# Shaping a minibinder for a Gordonia Hsp70 family protein

The target is an Hsp70 family protein from an unclassified Gordonia.

Target sequence: MSTILGIDLGVRSVVMAVVGENGRPEVVRNRDGSTATPAAALFKDGEILVGLEAKRALAVQPENVVTEVKRRFADPGFVFVRKHSHDRYGADRICAQILRDLA

Starting binder: ETRAERRALRAAERKGGKRIPPPEVAEEHPSLAKILKELFRSLPDRIYEVQLYPDDTLVIRLR

Folding the sequences together gives this model.
Amino acid sequence: MSTILGIDLGVRSVVMAVVGENGRPEVVRNRDGSTATPAAALFKDGEILVGLEAKRALAVQPENVVTEVKRRFADPGFVFVRKHSHDRYGADRICAQILRDLA
Amino acid sequence: ETRAERRALRAAERKGGKRIPPPEVAEEHPSLAKILKELFRSLPDRIYEVQLYPDDTLVIRLR
Repeated sequence: MSTILGIDLGVRSVVMAVVGENGRPEVVRNRDGSTATPAAALFKDGEILVGLEAKRALAVQPENVVTEVKRRFADPGFVFVRKHSHDRYGADRICAQILRDLA
Repeated sequence: ETRAERRALRAAERKGGKRIPPPEVAEEHPSLAKILKELFRSLPDRIYEVQLYPDDTLVIRLR
């Protein structure tokens, strides 16, 4: 079965549409029921949460949140480093996590 | 529908444009290649074509 994904990689949000075997394009809803997923990631205890949960966490724990991930491609010094594992995440890796969560 | 939704829908419907197999993406689109490399870790045998358009929309074809 062949599937085509169309993706708008926005600064503040990501939107995905799919064309399946019926040929009809449809916008994909994320786990929150929304068609737009905030372009943000929250780094939490060995996992990464993306989208609305990450955006909401910005008010409480901004040091663990990356927002507007697309803009970080323009910053050659940008990296997020996990406090305990010292794993390093550039903008590319964070963007991949957002896309993986949508797929 | 929002502007972002229209853009994603149009990208999914695109028929033209250069089709770039995943191995060649690194030569033409280094930033995208890194993104796709991480995606291949999660979707290893499903991605067979990728297209990035100048308007920052992305098309991924899965088997």

All structures and binding effects here are computed rather than measured, and could be wrong.

## The first helix and the edge strand

The first candidate, E5S+K34R+R61K, probably stayed level with the starting design in affinity, so the start remained the current lead. Binder Glu5 had hydrogen-bonded to target Thr35, which the shorter serine only grazed. Arg34 let go of target Asp92, while Lys61 still lay against target Ile4. Those losses apparently cost little.

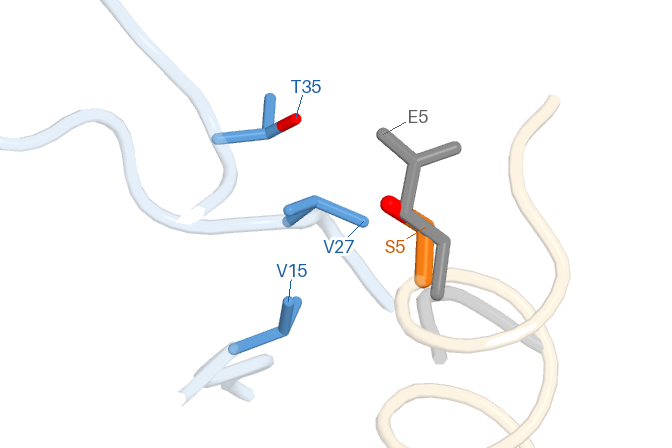
E5S beside target Val15, Val27 and Thr35, with the old side chain gray, the new one orange and target residues blue. Here and below, any dashes link polar atoms that lie close in one sampled model; the discussion ignores those that don't recur across predictions.

A4M+A12S+D56E was predicted to make binding weaker. No reliable bound structure emerged, leaving only the old contacts as clues. The two alanines had sat against target Val15 and Ala17, and binder Asp56 had formed a salt bridge with target Lys70. Added bulk, polarity or reach could each have spoiled the fit.

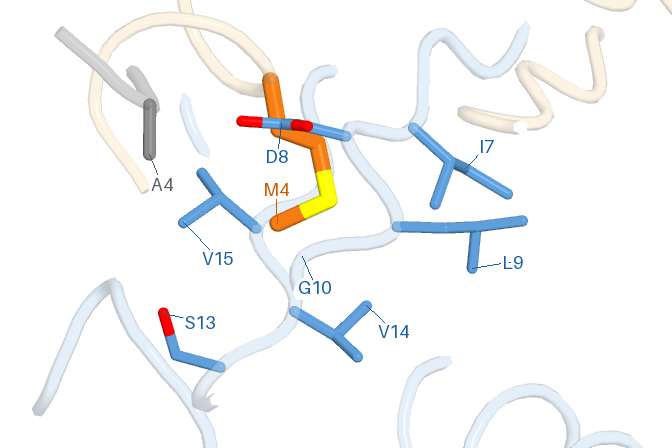
A4M overlaid on the earlier pose, near target residues including Asp8, Ser13 and Val15.

Swapped into the current lead, L9K+A11Q+D56K impaired predicted binding. The model could not place it with confidence. Binder Leu9 had covered a largely nonpolar patch around target Pro25, and Ala11 had touched target Gly6. Lysine at 56 would also face target Lys70, plausibly turning attraction into repulsion.

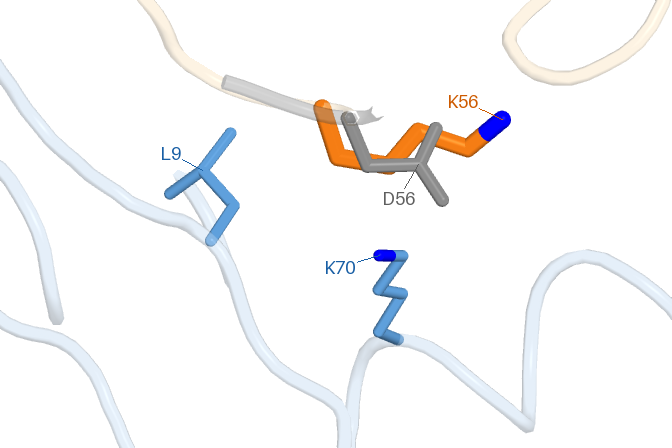
D56K with target Leu9 and Lys70.

With S31N+D56S+T57N, affinity probably sank far below the current lead's, and the binding mode was uncertain. Binder Ser31 and Thr57 had only brushed the target, making the loss of Asp56's charge beside target Lys70 a natural, though unproven, suspect.

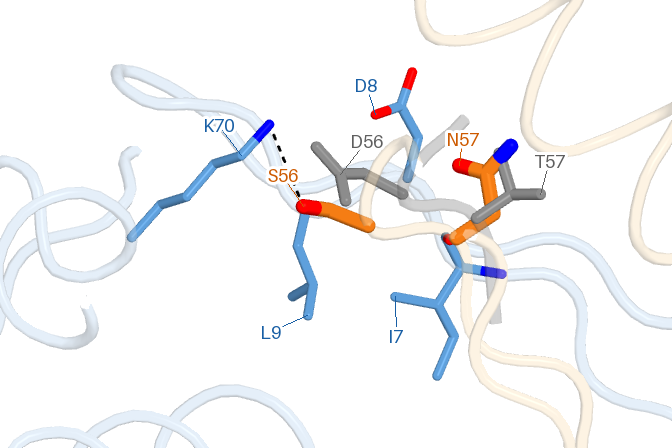
D56S and T57N with target Ile7, Asp8, Leu9 and Lys70.

E28R+R61V+L62F was expected to make binding stronger, and it became the current lead. Binder Phe62 kept leucine's backbone hydrogen bond with target Thr3, added one to Ser2, and packed against both Thr3 and Leu5. Binder Val61 made lighter contact than arginine had, and position 28 stayed free of the target. The aromatic ring may have anchored the strand's end, though it was not tested alone.

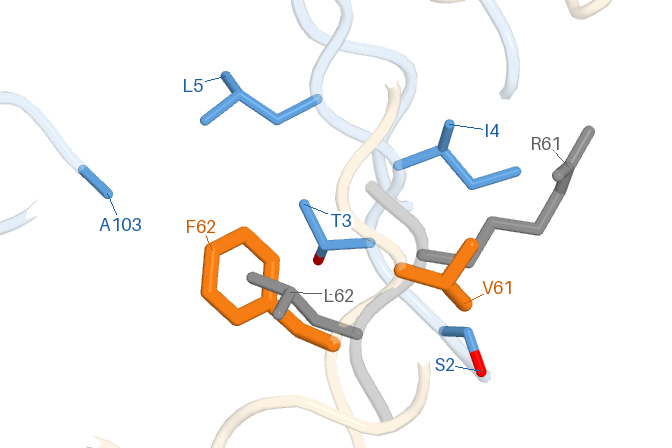
L62F and R61V with target Ser2, Thr3, Ile4, Leu5 and Ala103.

## Around the target's Pro25 and Arg100

In the model, L9Y+T57I+L58P badly impaired binding. No dependable pose was found. Binder Leu58 had paired its backbone with target Ile7, and proline, lacking an amide hydrogen, tends to disrupt such pairing. Tyrosine may also have crowded the patch at target Pro25.

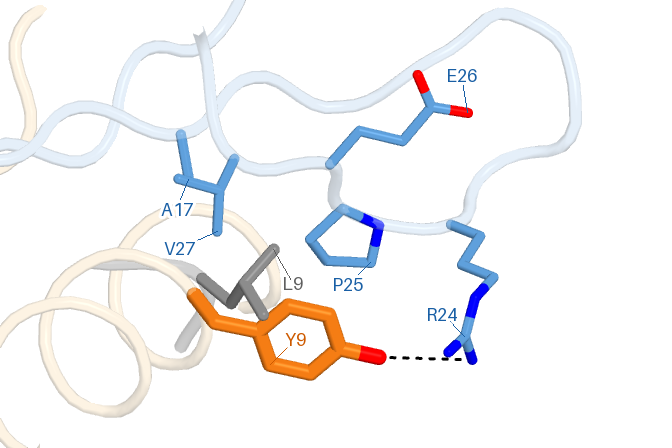
L9Y with target Ala17, Arg24, Pro25, Glu26 and Val27.

The L9W+E13I+L43F variant's affinity probably fell below the current lead's. Where binder Leu9 had touched target Ala17, Pro25, Glu26 and Val27, tryptophan kept only Pro25, which Ile13 also met. Binder Phe43 spread from target Arg100 onto Ala96 and Leu99, but the pose shifted and Glu5 lost its hydrogen bond to target Thr35. The larger rings may have unseated the binder.

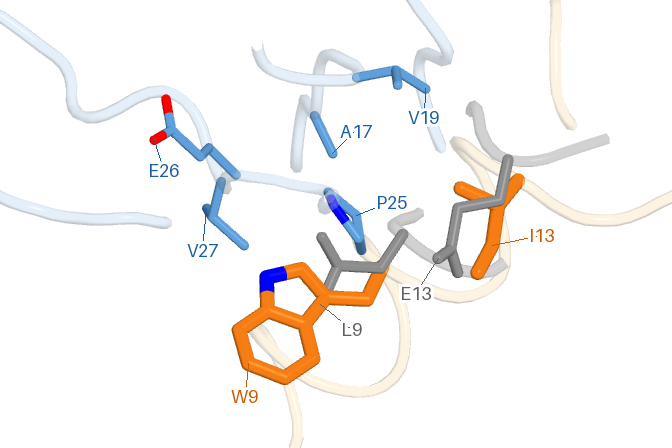
L9W and E13I with target Ala17, Val19, Pro25, Glu26 and Val27.

On this prediction, G16A+L43M+R46E would make binding much weaker. Its placement was unresolved. Of these binder loop residues, only Leu43 had steadily touched the target, at Arg100, so the contacts offer little explanation.

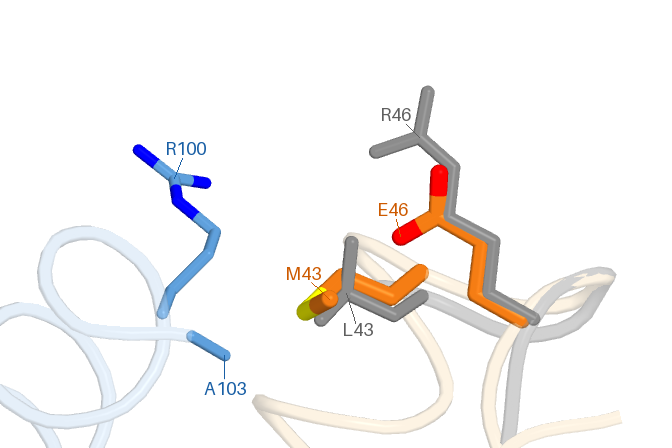
L43M and R46E with target Arg100 and Ala103.

A12L+I35V+L43M greatly boosted predicted binding and took over as the current lead. Binder Ala12 had reached target Ala17 and Val18, while leucine also met Ile4, Leu5, Gly6, Val19 and Pro25. Filling that hydrophobic space is the likeliest source of the gain, since binder Val35 and Met43 kept their predecessors' partners. It also suggests that L43M alone had not caused the previous drop.

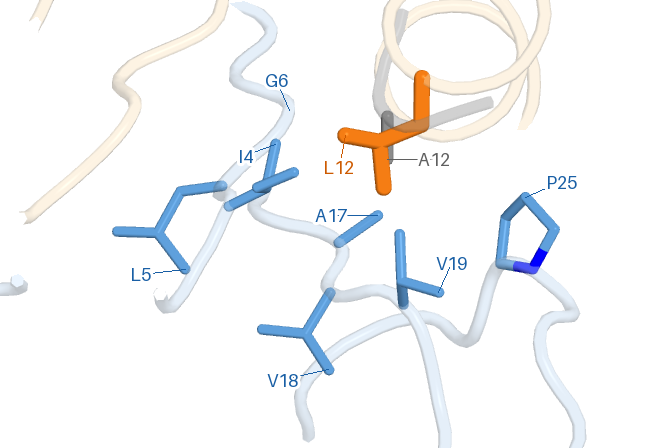
A12L with target Ile4, Leu5, Gly6, Ala17, Val18, Val19 and Pro25.

## The first helix against the target's strands

Affinity for R7E+A8L+L9F probably dropped far below the current lead's. The complex could not be modelled reliably. Binder Arg7 had formed a salt bridge with target Asp8, which glutamate would repel, and positions 8 and 9 both gained bulk where the helix lay close to the target.

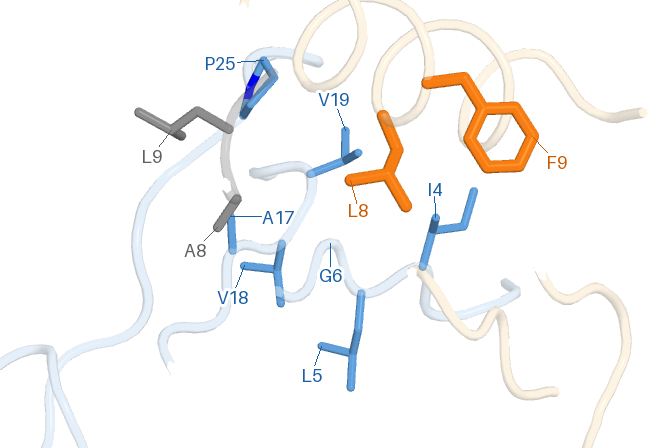
A8L and L9F overlaid on the earlier pose, with target residues including Gly6, Ala17 and Pro25.

A8D+L9I+R41L was predicted to weaken binding sharply, and gave no trustworthy pose. Binder Ala8 had nestled against target Ile7, Val15 and Met16, a greasy setting in which to bury a charge. Isoleucine changed the branching at position 9, while binder Arg41 had had no steady partner.

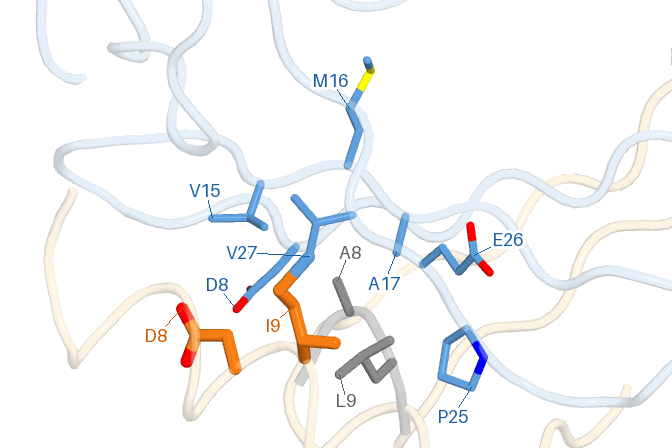
L9I and A8D with target residues including Val15, Met16, Ala17 and Pro25.

Introduced into the current lead, R7S+A8E+V59I severely impaired computed binding. Its position on the target was unclear. Binder Val59 had made only glancing contact, but serine could not replace Arg7's salt bridge. Leucine, aspartate and glutamate at 8 had all accompanied large losses, suggesting little room there.

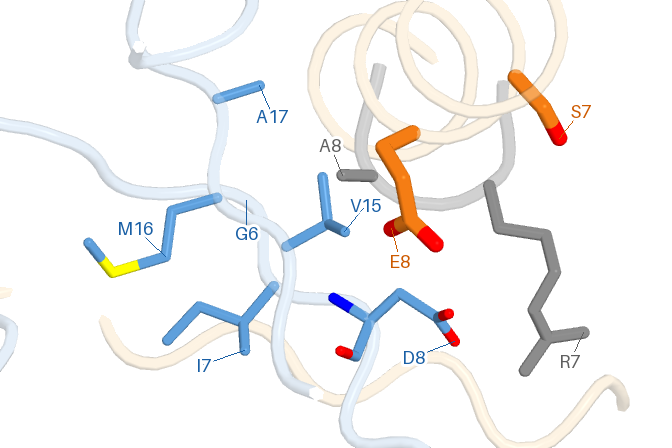
A8E and R7S overlaid on the earlier pose, with target residues including Asp8, Val15 and Met16.

## The strand's ends and nearby helices

The A4V+L58I+F62L variant probably sank well below the current lead in affinity. Binder Val4 touched more of the target than alanine had, but Glu5 lost target Thr35, and Ile58 shifted its packing from target Ile7 to Leu9. Returning to leucine at 62 gave up the hydrogen bond to target Ser2 and packing on Thr3 and Ala103, further hinting at phenylalanine's value.

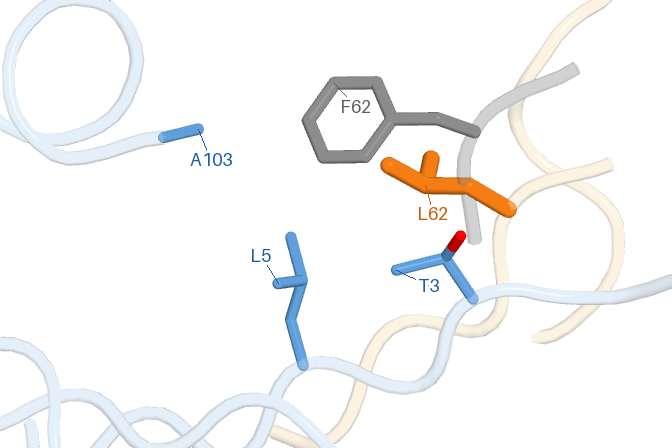
F62L with target Thr3, Leu5 and Ala103.

E5V+L12M+D56G was expected to make binding far weaker. No convincing complex formed in the model. The swaps removed the binder side chains that bonded to target Thr35 and Lys70, and replaced the well-fitted Leu12 with a more flexible chain. Their shares of the loss cannot be separated.

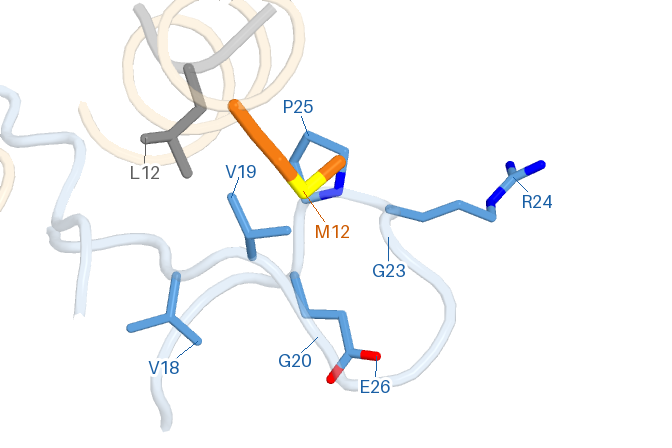
L12M overlaid on the earlier pose, with target residues including Val18, Val19 and Pro25.

R7K+P22F+S42L cut predicted binding steeply. Binder Lys7 preserved the salt bridge to target Asp8, and Leu42 packed on target Ala96 and Arg100, where serine had hardly reached. Elsewhere, binder Asp56 lost its salt bridge and Leu58 its packing on target Ile7. Position 22 had no steady contact either way, so losing proline may have acted through the binder's fold.

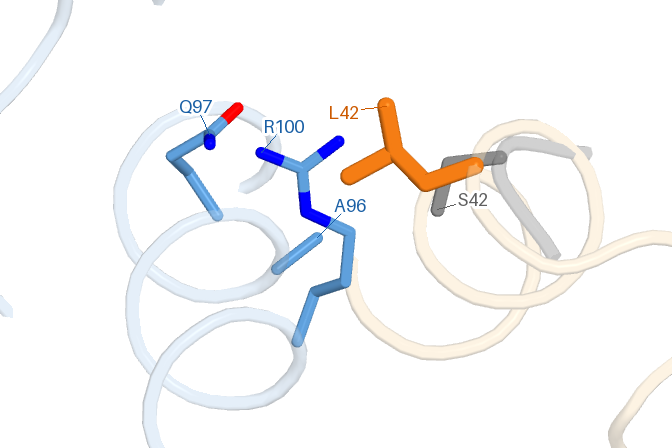
S42L with target Ala96, Gln97 and Arg100.

## Near the target's Asp8 and Ala96

With A4Q+R7K+L9A, affinity probably rose above the current lead's, and this candidate replaced it. Binder Gln4 kept alanine's contact with target Val15 and added hydrogen bonds to Asp8 and the Ser13 backbone, while Lys7 held the salt bridge. Binder Ala9 only skimmed target Ala17 and Pro25, so leucine's packing seemed dispensable here. The new polar bonds may explain the gain.

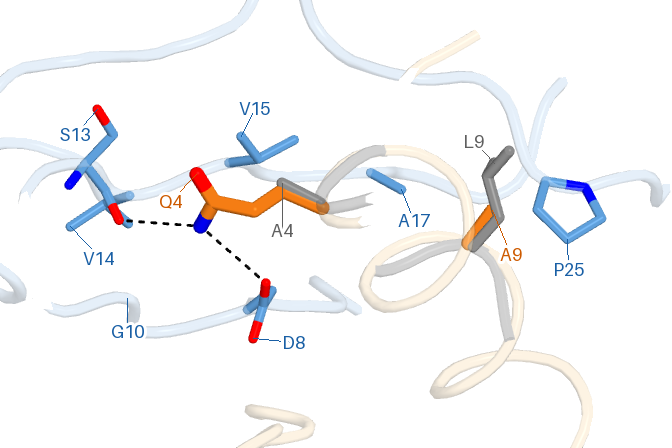
A4Q and L9A with target residues including Asp8, Ser13, Val15 and Pro25.

On this prediction, E27R+S31E+S42L would leave binding about the same, so the current lead stood. Binder Arg27 made no steady contact, and Glu31 met target Phe73 as serine had. Leu42 again packed on target Ala96 and Arg100, while binder Asp56 lost a backbone hydrogen bond. With R7K and S42L each tolerated in other company, P22F became the main suspect in the earlier decline.

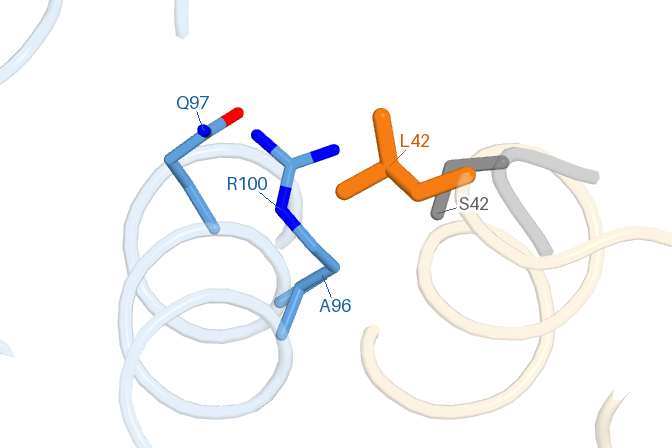
S42L beside target Ala96, Gln97 and Arg100.

## The whole interface

The best design carried A4Q+R7K+L9A+A12L+E28R+I35V+L43M+R61V+L62F. It was predicted to bind far better than the start, with a confidently modelled interface.

Final binder: ETRQERKAARALERKGGKRIPPPEVAERHPSLAKVLKELFRSMPDRIYEVQLYPDDTLVIVFR

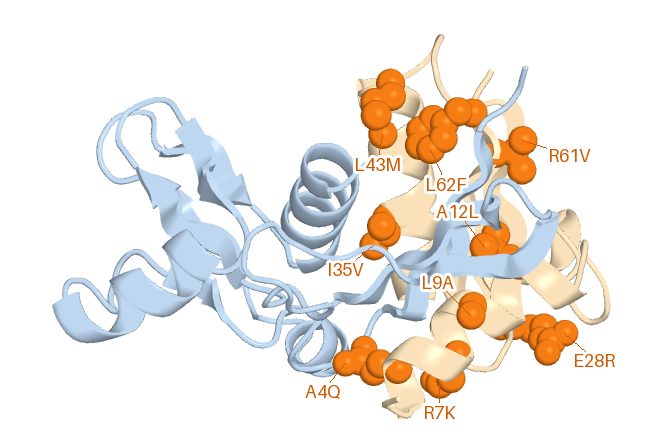
The final complex, with the target pale blue, the binder pale orange and side chains that differ from the start as orange spheres.

Although swaps always came in groups, the predictions favor a consistent pattern. On the binder's first helix, they favor leucine at 12 to fill the hydrophobic space by target Ala17 and Val18, alanine at 8, and little bulk at 9. Target Asp8 appears to want a positive charge at 7 and a hydrogen-bonding glutamine at 4.

Along the edge strand, they favor backbone pairing from binder positions 56, 58, 60 and 62, with aspartate at 56 facing target Lys70, leucine at 58 and phenylalanine at 62. Nonpolar side chains at binder positions 35, 39 and 43 cover the target's helical face around Phe73, Ala96 and Arg100.

The predictions argue against bulk or charge at 8, aromatic rings at 9, an acid at 7, replacing Asp56 and putting proline in the strand. Binder residues away from the interface, such as Pro22, may also be worth preserving.